Designing a minibinder for a nucleoplasmin-like protein from Musaceae

A surface built largely from beta strands poses a double chemical problem. Its nonpolar side chains can be covered to advantage, but polar groups that lose their water need new hydrogen-bond partners. The site considered here mixes both kinds of chemistry. It belongs to a nucleoplasmin-like domain-containing protein from Musaceae, the banana family, and the sequence shown may be just one domain of that protein.

Target sequence: MEFWGLEVQPGKTVKVNPGENKYLHLSQASLGEIKDKGNDRVPIFVKFDNRKLVLGTLSAGNCAQIQYDLLFEKEFELSHGSKNTSIYFVGYKTEAQGDYDLYPFDICYQIIC

Starting binder, 70 residues: NPSSPSMSLAAAYSVAQEVKRMAALGPFRFDEENADLTLRRFRRAVAENPLRELREGLEIYERYWRAQRQ

The two are predicted to dock like this:
Amino acid sequence: MEFWGLEVQPGKTVKVNPGENKYLHLSQASLGEIKDKGNDRVPIFVKFDNRKLVLGTLSAGNCAQIQYDLLFEKEFELSHGSKNTSIYFVGYKTEAQGDYDLYPFDICYQIIC
Amino acid sequence: NPSSPSMSLAAAYSVAQEVKRMAALGPFRFDEENADLTLRRFRRAVAENPLRELREGLEIYERYWRAQRQ
Repeated sequence: MEFWGLEVQPGKTVKVNPGENKYLHLSQASLGEIKDKGNDRVPIFVKFDNRKLVLGTLSAGNCAQIQYDLLFEKEFELSHGSKNTSIYFVGYKTEAQGDYDLYPFDICYQIIC
Repeated sequence: NPSSPSMSLAAAYSVAQEVKRMAALGPFRFDEENADLTLRRFRRAVAENPLRELREGLEIYERYWRAQRQ
């Protein structure tokens, strides 16, 4: 397993590739440092297979972190709706089990928040 | 840039929690692209708020990252 972490700055979209014969487990998203007292809700977006989905919403006053249990086997994109704060993503990469793909990204969802 | 904001407390907890969970399964490696930048931000966040959970996570991160670079 390989620890993986990524900061997505405001207004940025970052392409993430798990790598050949690897899965990326997305474990957590967290709100970055807040400069003012705003309680703005920050939607988290993922894009894959030309589909853009909302993974959840962060807010400083209510939900600064979300836990996930998502596996990605191919390239995806991360973005968010904050104009002034980064979102930090953490998880890990793991080796795929040859032809036995037990956890496609469409099956393993858990969103807590 | 040293004027860039440090990792938030929430983000630092997320890093600490993740490396502690991975270490419970055994030794692990890092994706090298961001590992050093993440460490610098995490170390700063822990210095600003040295909670036990954060210090424990930082010790794990530094130990395994140092071992990988050698």

All structures here are computed, and every effect on binding is a prediction drawn from them rather than a measurement.

The starting binder lays its first helix across the target's Phe3, Gln28, Tyr88 and Val90. The loop after that helix pairs with the target's backbone at Met1 and Phe3, while the loop before it reaches the target's Leu31 to Glu33. Each trial mutates the current lead, the best binder so far, and is judged against it.

The first trial is R21Q, which in this binder is predicted to reduce binding sharply. Arg21, in the first helix, only grazes the target's Gln28 and Gln67, and the glutamine makes no lasting contact. The binder shifts, losing contacts with the target's Ala64, Gln67 and Val90. So faint an original contact does not readily explain so large an effect. The starting design remains the lead.

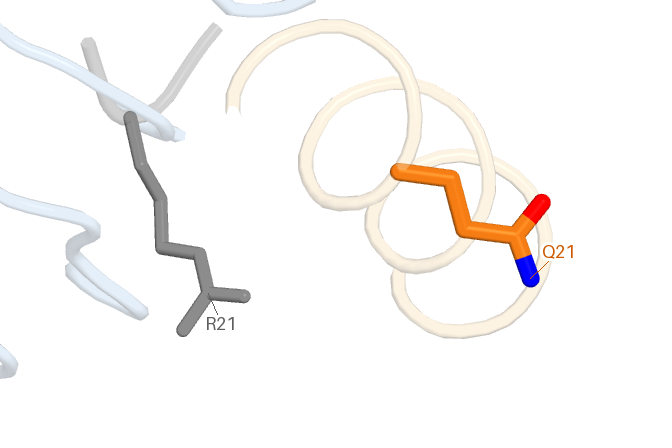
R21Q, with the old binder laid onto the new pose and the old side chain in gray and the new in orange; target residues, blue in these close-ups, are too distant to be drawn here. Here and below, any dashes link polar atoms that lie close in one sampled model; the discussion ignores those that don't recur across predictions.

The binder with P5S and L25R is predicted to outbind the current lead. In the opening loop, Pro5 has no steady contact, and serine only brushes the target's Glu7 and Tyr88. In the first helix, Arg25 rests against the target's Met1 as leucine did, and adds a hydrogen bond to the target's Tyr92. Arginine's hydrocarbon stem and polar tip plausibly suit this mixed patch, although the trial cannot divide the credit. Both mutations are carried forward.

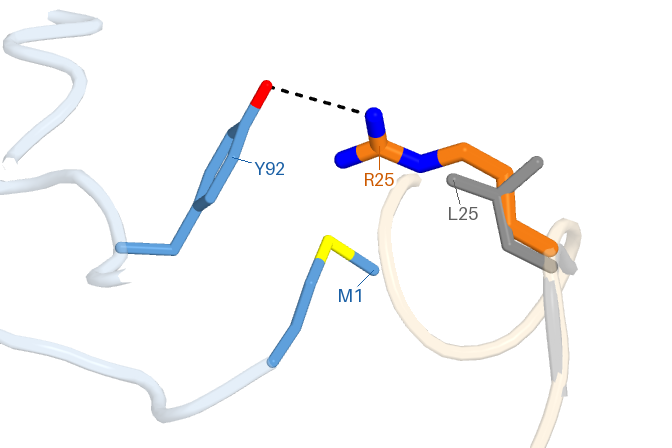
L25R beside the target's Met1 and Tyr92.

Tried again on this new lead, R21Q renders the binder less potent at binding the target in the prediction. Arg21 now donates a hydrogen bond to the target's Gln67, and the shorter glutamine holds no contact. The lost bond is an obvious suspect, but a coincident loss does not establish a cause. Arginine stays.

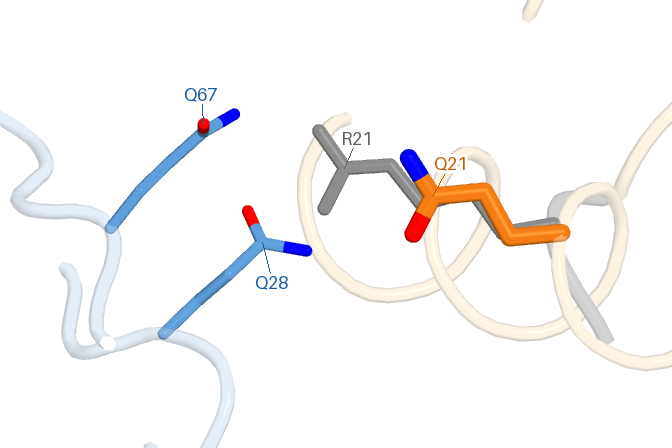
R21Q near the target's Gln28 and Gln67.

S8Q, within the binder's opening loop, is predicted to disfavor binding. Ser8 hydrogen-bonds to the backbone of the target's Leu31 and lies against Gly32. Glutamine keeps only the Gly32 contact, and a new bond from the binder's Ser14 to the target's Gln65 does not make up the difference. A site so close to the target's backbone may leave little room for a longer side chain. The mutation is dropped.

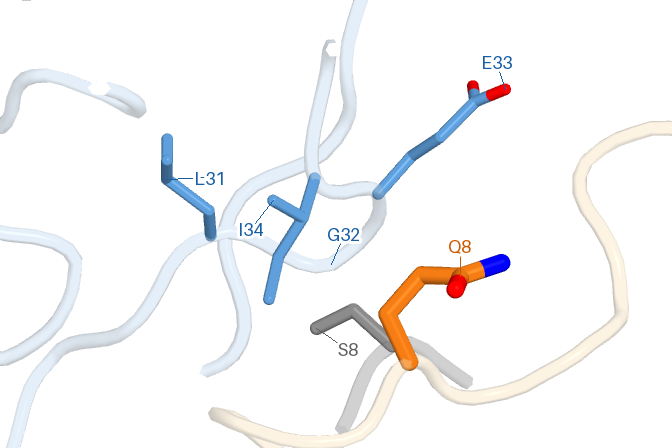
S8Q alongside target residues Leu31, Gly32, Glu33 and Ile34.

Together, E18F and R25Q are predicted to reduce binding greatly. Glu18, in the first helix, lies against the target's Phe3, Val90 and Gly91 while hydrogen-bonding to its Ser27 and Gln28. Phenylalanine covers that patch and reaches the target's Tyr92, but cannot form those bonds. Gln25 meanwhile loses touch with the target's Met1 and Tyr92, and contacts elsewhere rearrange. Covering polar groups without partnering them may be costly, though either mutation could be responsible. Neither is kept.

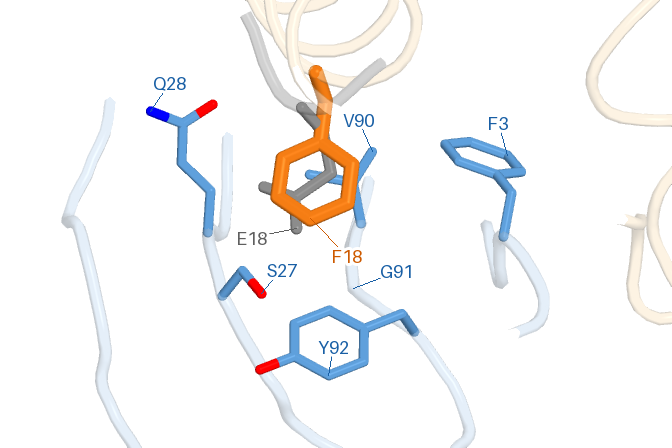
E18F among the target's Phe3, Ser27, Gln28, Val90, Gly91 and Tyr92.

The binder with S8T is predicted to underperform the current lead by a wide margin. Threonine preserves the hydrogen bond to the target's Leu31 backbone and touches its Gly32 and Glu33, so the contacts do not explain the loss. Its branched side chain might strain the binder's loop. Evidently a hydroxyl alone is not enough, and serine stays.

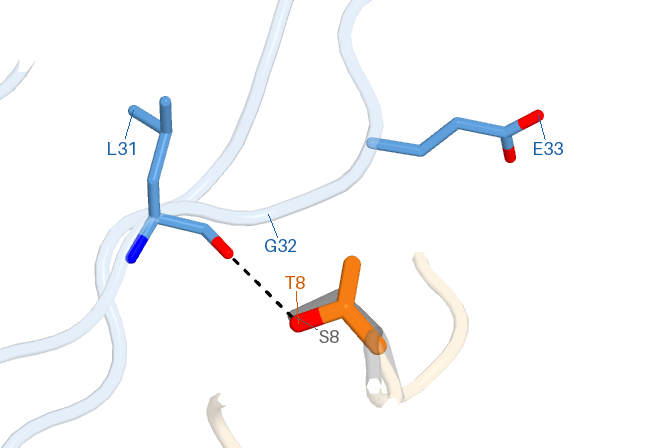
S8T next to the target's Leu31, Gly32 and Glu33.

R25P renders the binder less potent in the model. Proline gives up both the contact with the target's Met1 and the hydrogen bond to its Tyr92. It also lacks the backbone NH that a helix normally uses, so lost reach and local distortion could both contribute. The lead keeps Arg25.

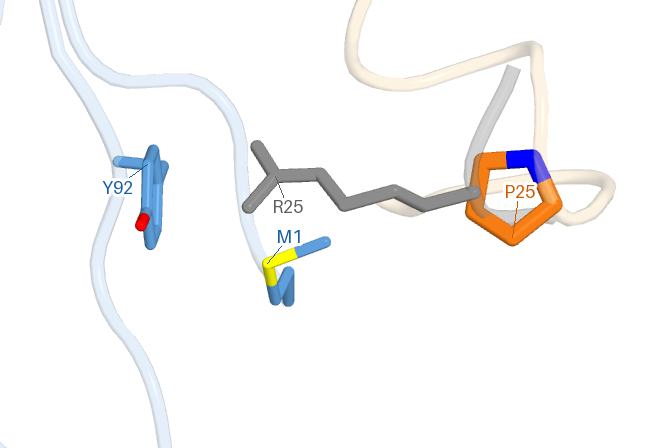
R25P near the target's Met1 and Tyr92.

The pair E18T and M22A, within the first helix, is predicted to disfavor binding strongly. No reliable bound arrangement emerges, so the new contacts cannot be described. In the lead, Met22 nestles among the target's Met1, Glu2, Phe3 and Tyr92, a helical turn from Glu18. Shortening both side chains probably hollows out the interface around the target's Phe3, but their separate effects are unknown. Both are discarded.

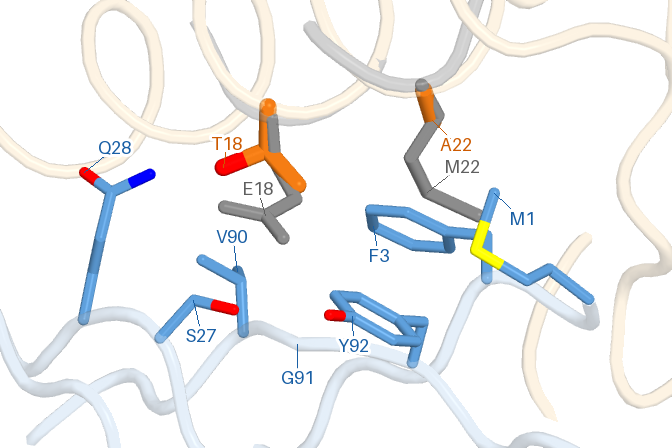
E18T and M22A laid onto the earlier design's pose, with target residues including Met1, Phe3, Ser27, Gln28 and Tyr92.

In this binder, E18Q is predicted to reduce binding. Glutamine is nearly the same shape as glutamate, and it retains the contacts with the target's Phe3, Val90 and Gly91 and the bond to Ser27. The bond to the target's Gln28 disappears. This suggests that the site prefers a carboxylate, whose oxygens can both accept hydrogen bonds, and that filling the space is insufficient. Glu18 is retained.

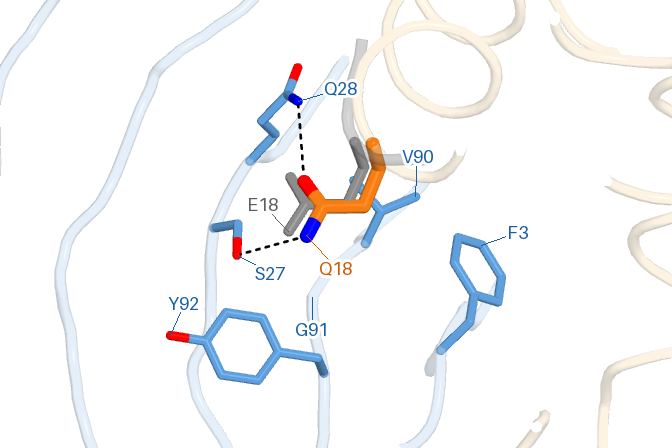
E18Q with the target's Ser27, Gln28 and neighboring Phe3, Val90, Gly91 and Tyr92.

The binder with M22F is predicted to fall far short of the current lead. The model cannot place it on the target with confidence. Methionine's flexible chain can bend among the target's Met1, Glu2, Phe3 and Tyr92, whereas a rigid ring may not fit there, however hydrophobic it is. The lead is unchanged.

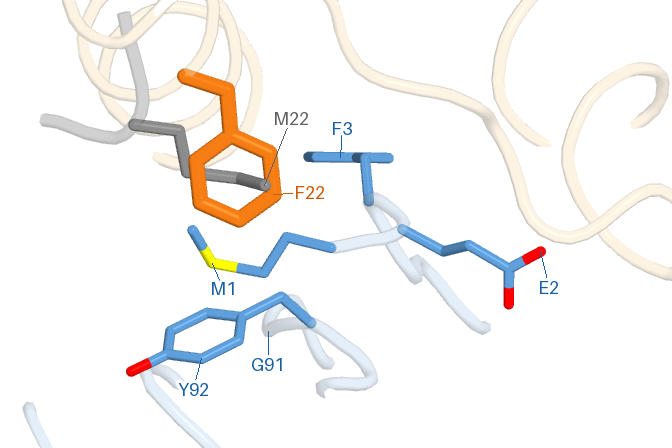
M22F amid the target's Met1, Glu2, Phe3, Gly91 and Tyr92.

R29D and Y61K render the binder much less potent, according to the prediction. Again the bound arrangement is uncertain. In the lead, the loop residue Arg29 pairs through its backbone with the target's Met1 and Phe3, and Tyr61 reaches from the third helix to touch Phe3. Aspartate might be repelled by the target's nearby Glu2, and lysine replaces an aromatic partner of Phe3 with a charge. The trial does not separate these possibilities, and neither mutation survives.

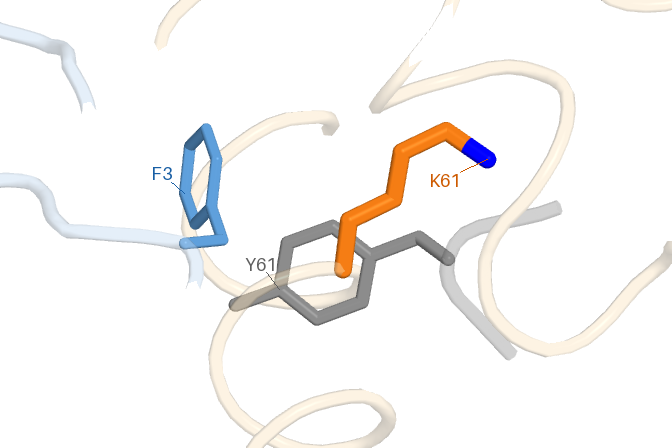
Y61K beside the target's Phe3.

R52E, in the binder's third helix, is predicted to favor binding. Neither arginine nor glutamate makes steady contact with the target, so the interface offers no direct explanation. Reversing the charge could alter the binder's own stability or its long-range electrostatics, but that is conjecture. Glu52 joins the lead.

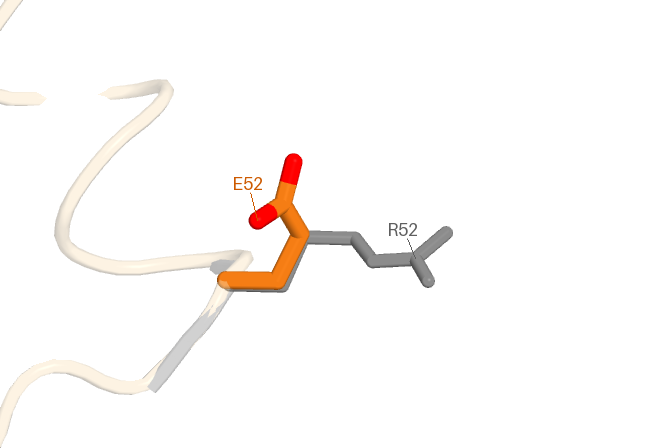
R52E, with no target residue near enough to be drawn.

In this binder, R29H is expected to reduce binding. Histidine preserves the backbone pairing with the target's Met1 and Phe3, and the binder's Phe28 gains contact with Met1. However, the binder's Asp31 loses its salt bridge to the target's Lys93, its Asn34 lets go of the target's Gly5 backbone, and its Met7 leaves the target's Tyr88. A residue that binds through its backbone may thus still influence how its neighbors sit. Arg29 stays.

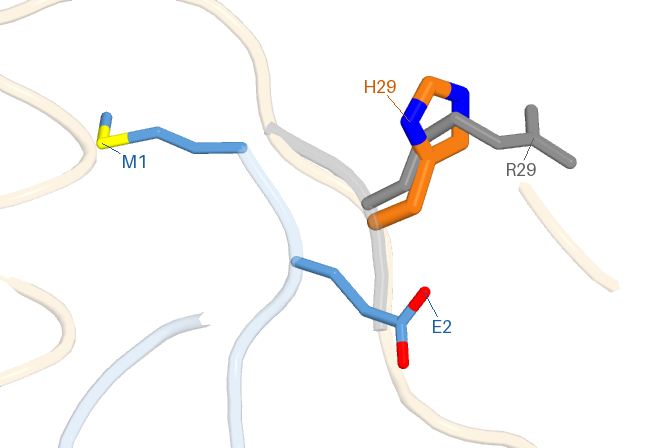
R29H near the target's Met1 and Glu2.

The binder with S6H and F30N is predicted to underperform the current lead severely. It yields no trustworthy model of the complex. Of the two loop residues replaced, Ser6 only skims the target's Glu33, while Phe30 presses against the target's Phe3. Exchanging that ring for a small polar amide is the more natural suspect, although histidine's part is not tested separately. Both are set aside.

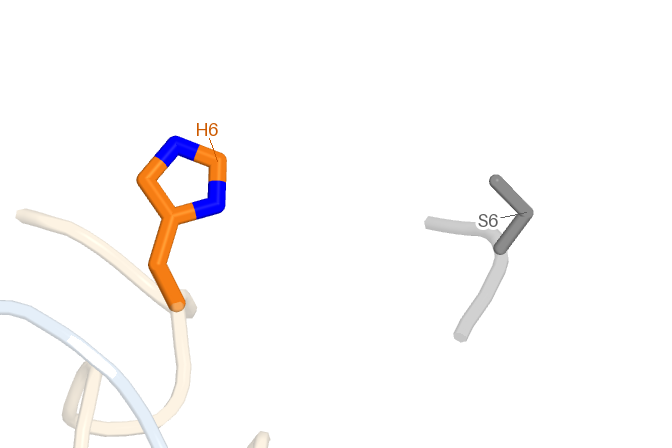
S6H laid onto the earlier design's pose, with no target residue close enough to appear.

S8N and F30L render the binder far less potent in the calculation. Asn8 touches the target's Gly32 but loses the bond to the Leu31 backbone. Leu30 still meets the target's Phe3, though without an aromatic face, and the binder's Asp31 loses its salt bridge to the target's Lys93. New contacts with the target's Gln65 and Met1 do not compensate. Since the other replacements of Ser8 also fare poorly, the loss cannot simply be assigned to leucine. The lead stands.

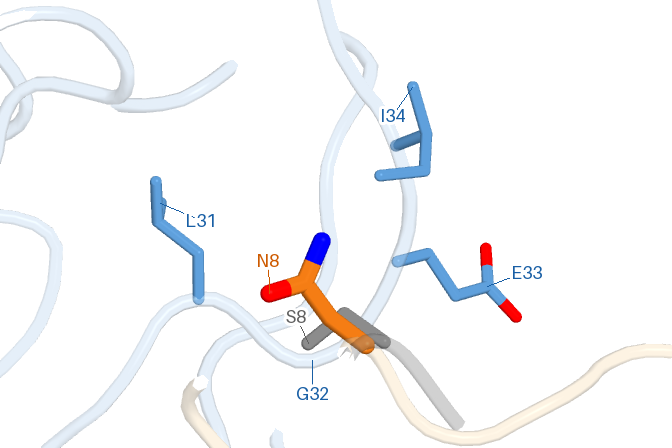
S8N alongside the target's Leu31, Gly32, Glu33 and Ile34.

S14M, on the binding face of the first helix, is predicted to disfavor binding. Ser14 hydrogen-bonds to the target's Gln28 through both backbone and side chain. Methionine trades these bonds for broad contact with the target's Gln28 to Ser30 and Tyr88 to Val90, while the binder's Gln17 and Arg21 lose their bonds to the target's Gln67. The extra bulk seems to disturb a polar network worth more than the added surface. Serine is kept.

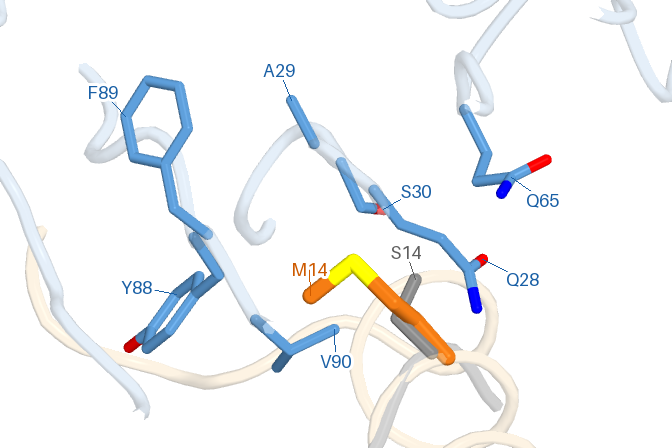
S14M against the target's Gln28 to Ser30, Gln65 and Tyr88 to Val90.

In this binder, T38M is predicted to boost binding. Thr38, in the second helix, scarcely reaches the target's Phe3 and Gly5. Methionine extends onto the target's Gly5, Leu6 and Tyr88, and the binder's Ser6 gains a backbone hydrogen bond with the target's Glu33. Here a long nonpolar side chain appears to fill available space without sacrificing a hydrogen bond to the target, in contrast to methionine at position 14. Met38 is carried forward.

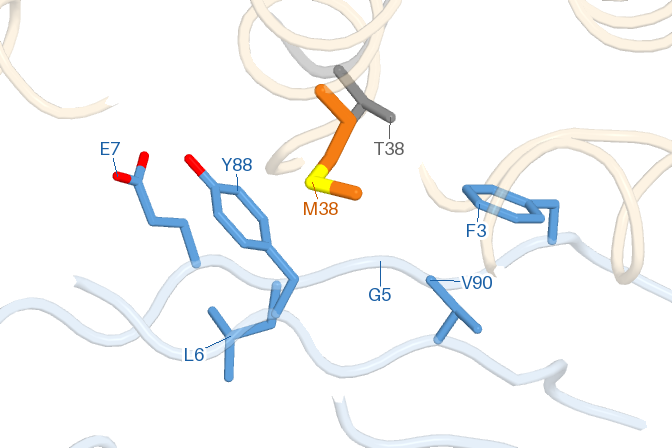
T38M among the target's Phe3, Gly5, Leu6, Glu7, Tyr88 and Val90.

The binder with R21E is predicted to roughly match the current lead. Glutamate loses arginine's bond to the target's Gln67, and the binder's Gln17 loses its bond there too. The binder's Ser14 switches a hydrogen bond from the target's Gln28 to Ser30, and its Glu18 also releases Gln28. These bonds are apparently dispensable in some settings, so the loss of the Gln67 bond cannot by itself explain R21Q. With no clear gain, Arg21 remains.

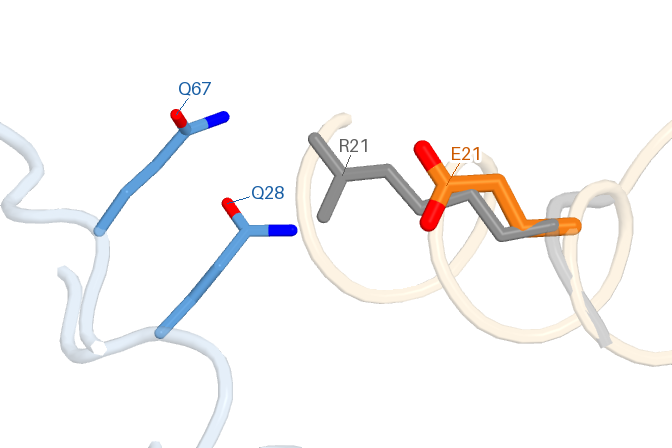
R21E near the target's Gln28 and Gln67.

A10V renders the binder neither appreciably more nor less potent in the prediction. Valine, in the first helix, keeps alanine's contact with the target's Ala64 and also reaches Gln65. The binder's Ser8 gains a backbone bond with the target's Gly32, while its Ser6 loses one with Glu33. The changes may simply offset each other, and alanine is retained.

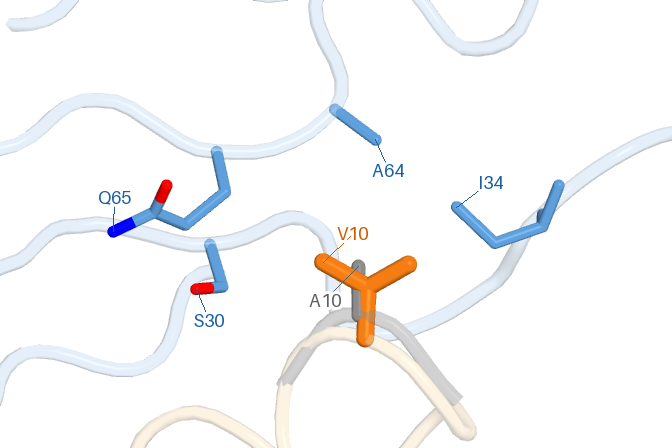
A10V with the target's Ser30, Ile34, Ala64 and Gln65.

The best design overall carries P5S, L25R, T38M and R52E. It is predicted to bind far better than the starting binder, and its interface is modeled with confidence.

Final binder: NPSSSSMSLAAAYSVAQEVKRMAARGPFRFDEENADLMLRRFRRAVAENPLEELREGLEIYERYWRAQRQ

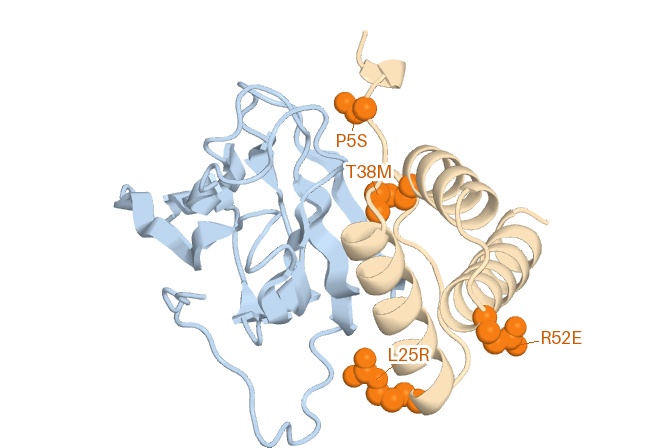
The final complex, with the target in pale blue, the binder in pale orange and the side chains that differ from the start as orange spheres.

The predictions favor a binder that surrounds the target's Phe3 with nonpolar side chains: Val19, a flexible Met22, and the rings of Phe28, Phe30 and Tyr61, though only Met22 among these is tested alone. Beside this cluster, the binder's Arg29 and Asp31 pair with the target's backbone, and salt bridges join the binder's Asp31 and Arg41 to the target's Lys93 and Glu7, respectively. Long side chains suit position 38, where methionine covers the target's Gly5, Leu6 and Tyr88, and position 25, where arginine rests on the target's Met1, although its bond to Tyr92 is absent from the final model.

On the polar side, the predictions favor a carboxylate at binder position 18 for the target's Ser27 and Gln28, a small serine at 14 for Gln28, and serine at 8 for the Leu31 backbone. Position 21 accepts arginine or glutamate, position 10 accepts alanine or valine, and glutamate is preferred at 52 for reasons the contacts do not reveal. The models argue against enlarging Ser8 or Ser14, neutralizing Glu18, stripping side chains from around the target's Phe3, and placing glutamine at 21, phenylalanine at 22, proline at 25 or histidine at 29. Added bulk is predicted to pay where it fills open space and leaves the existing polar contacts in place.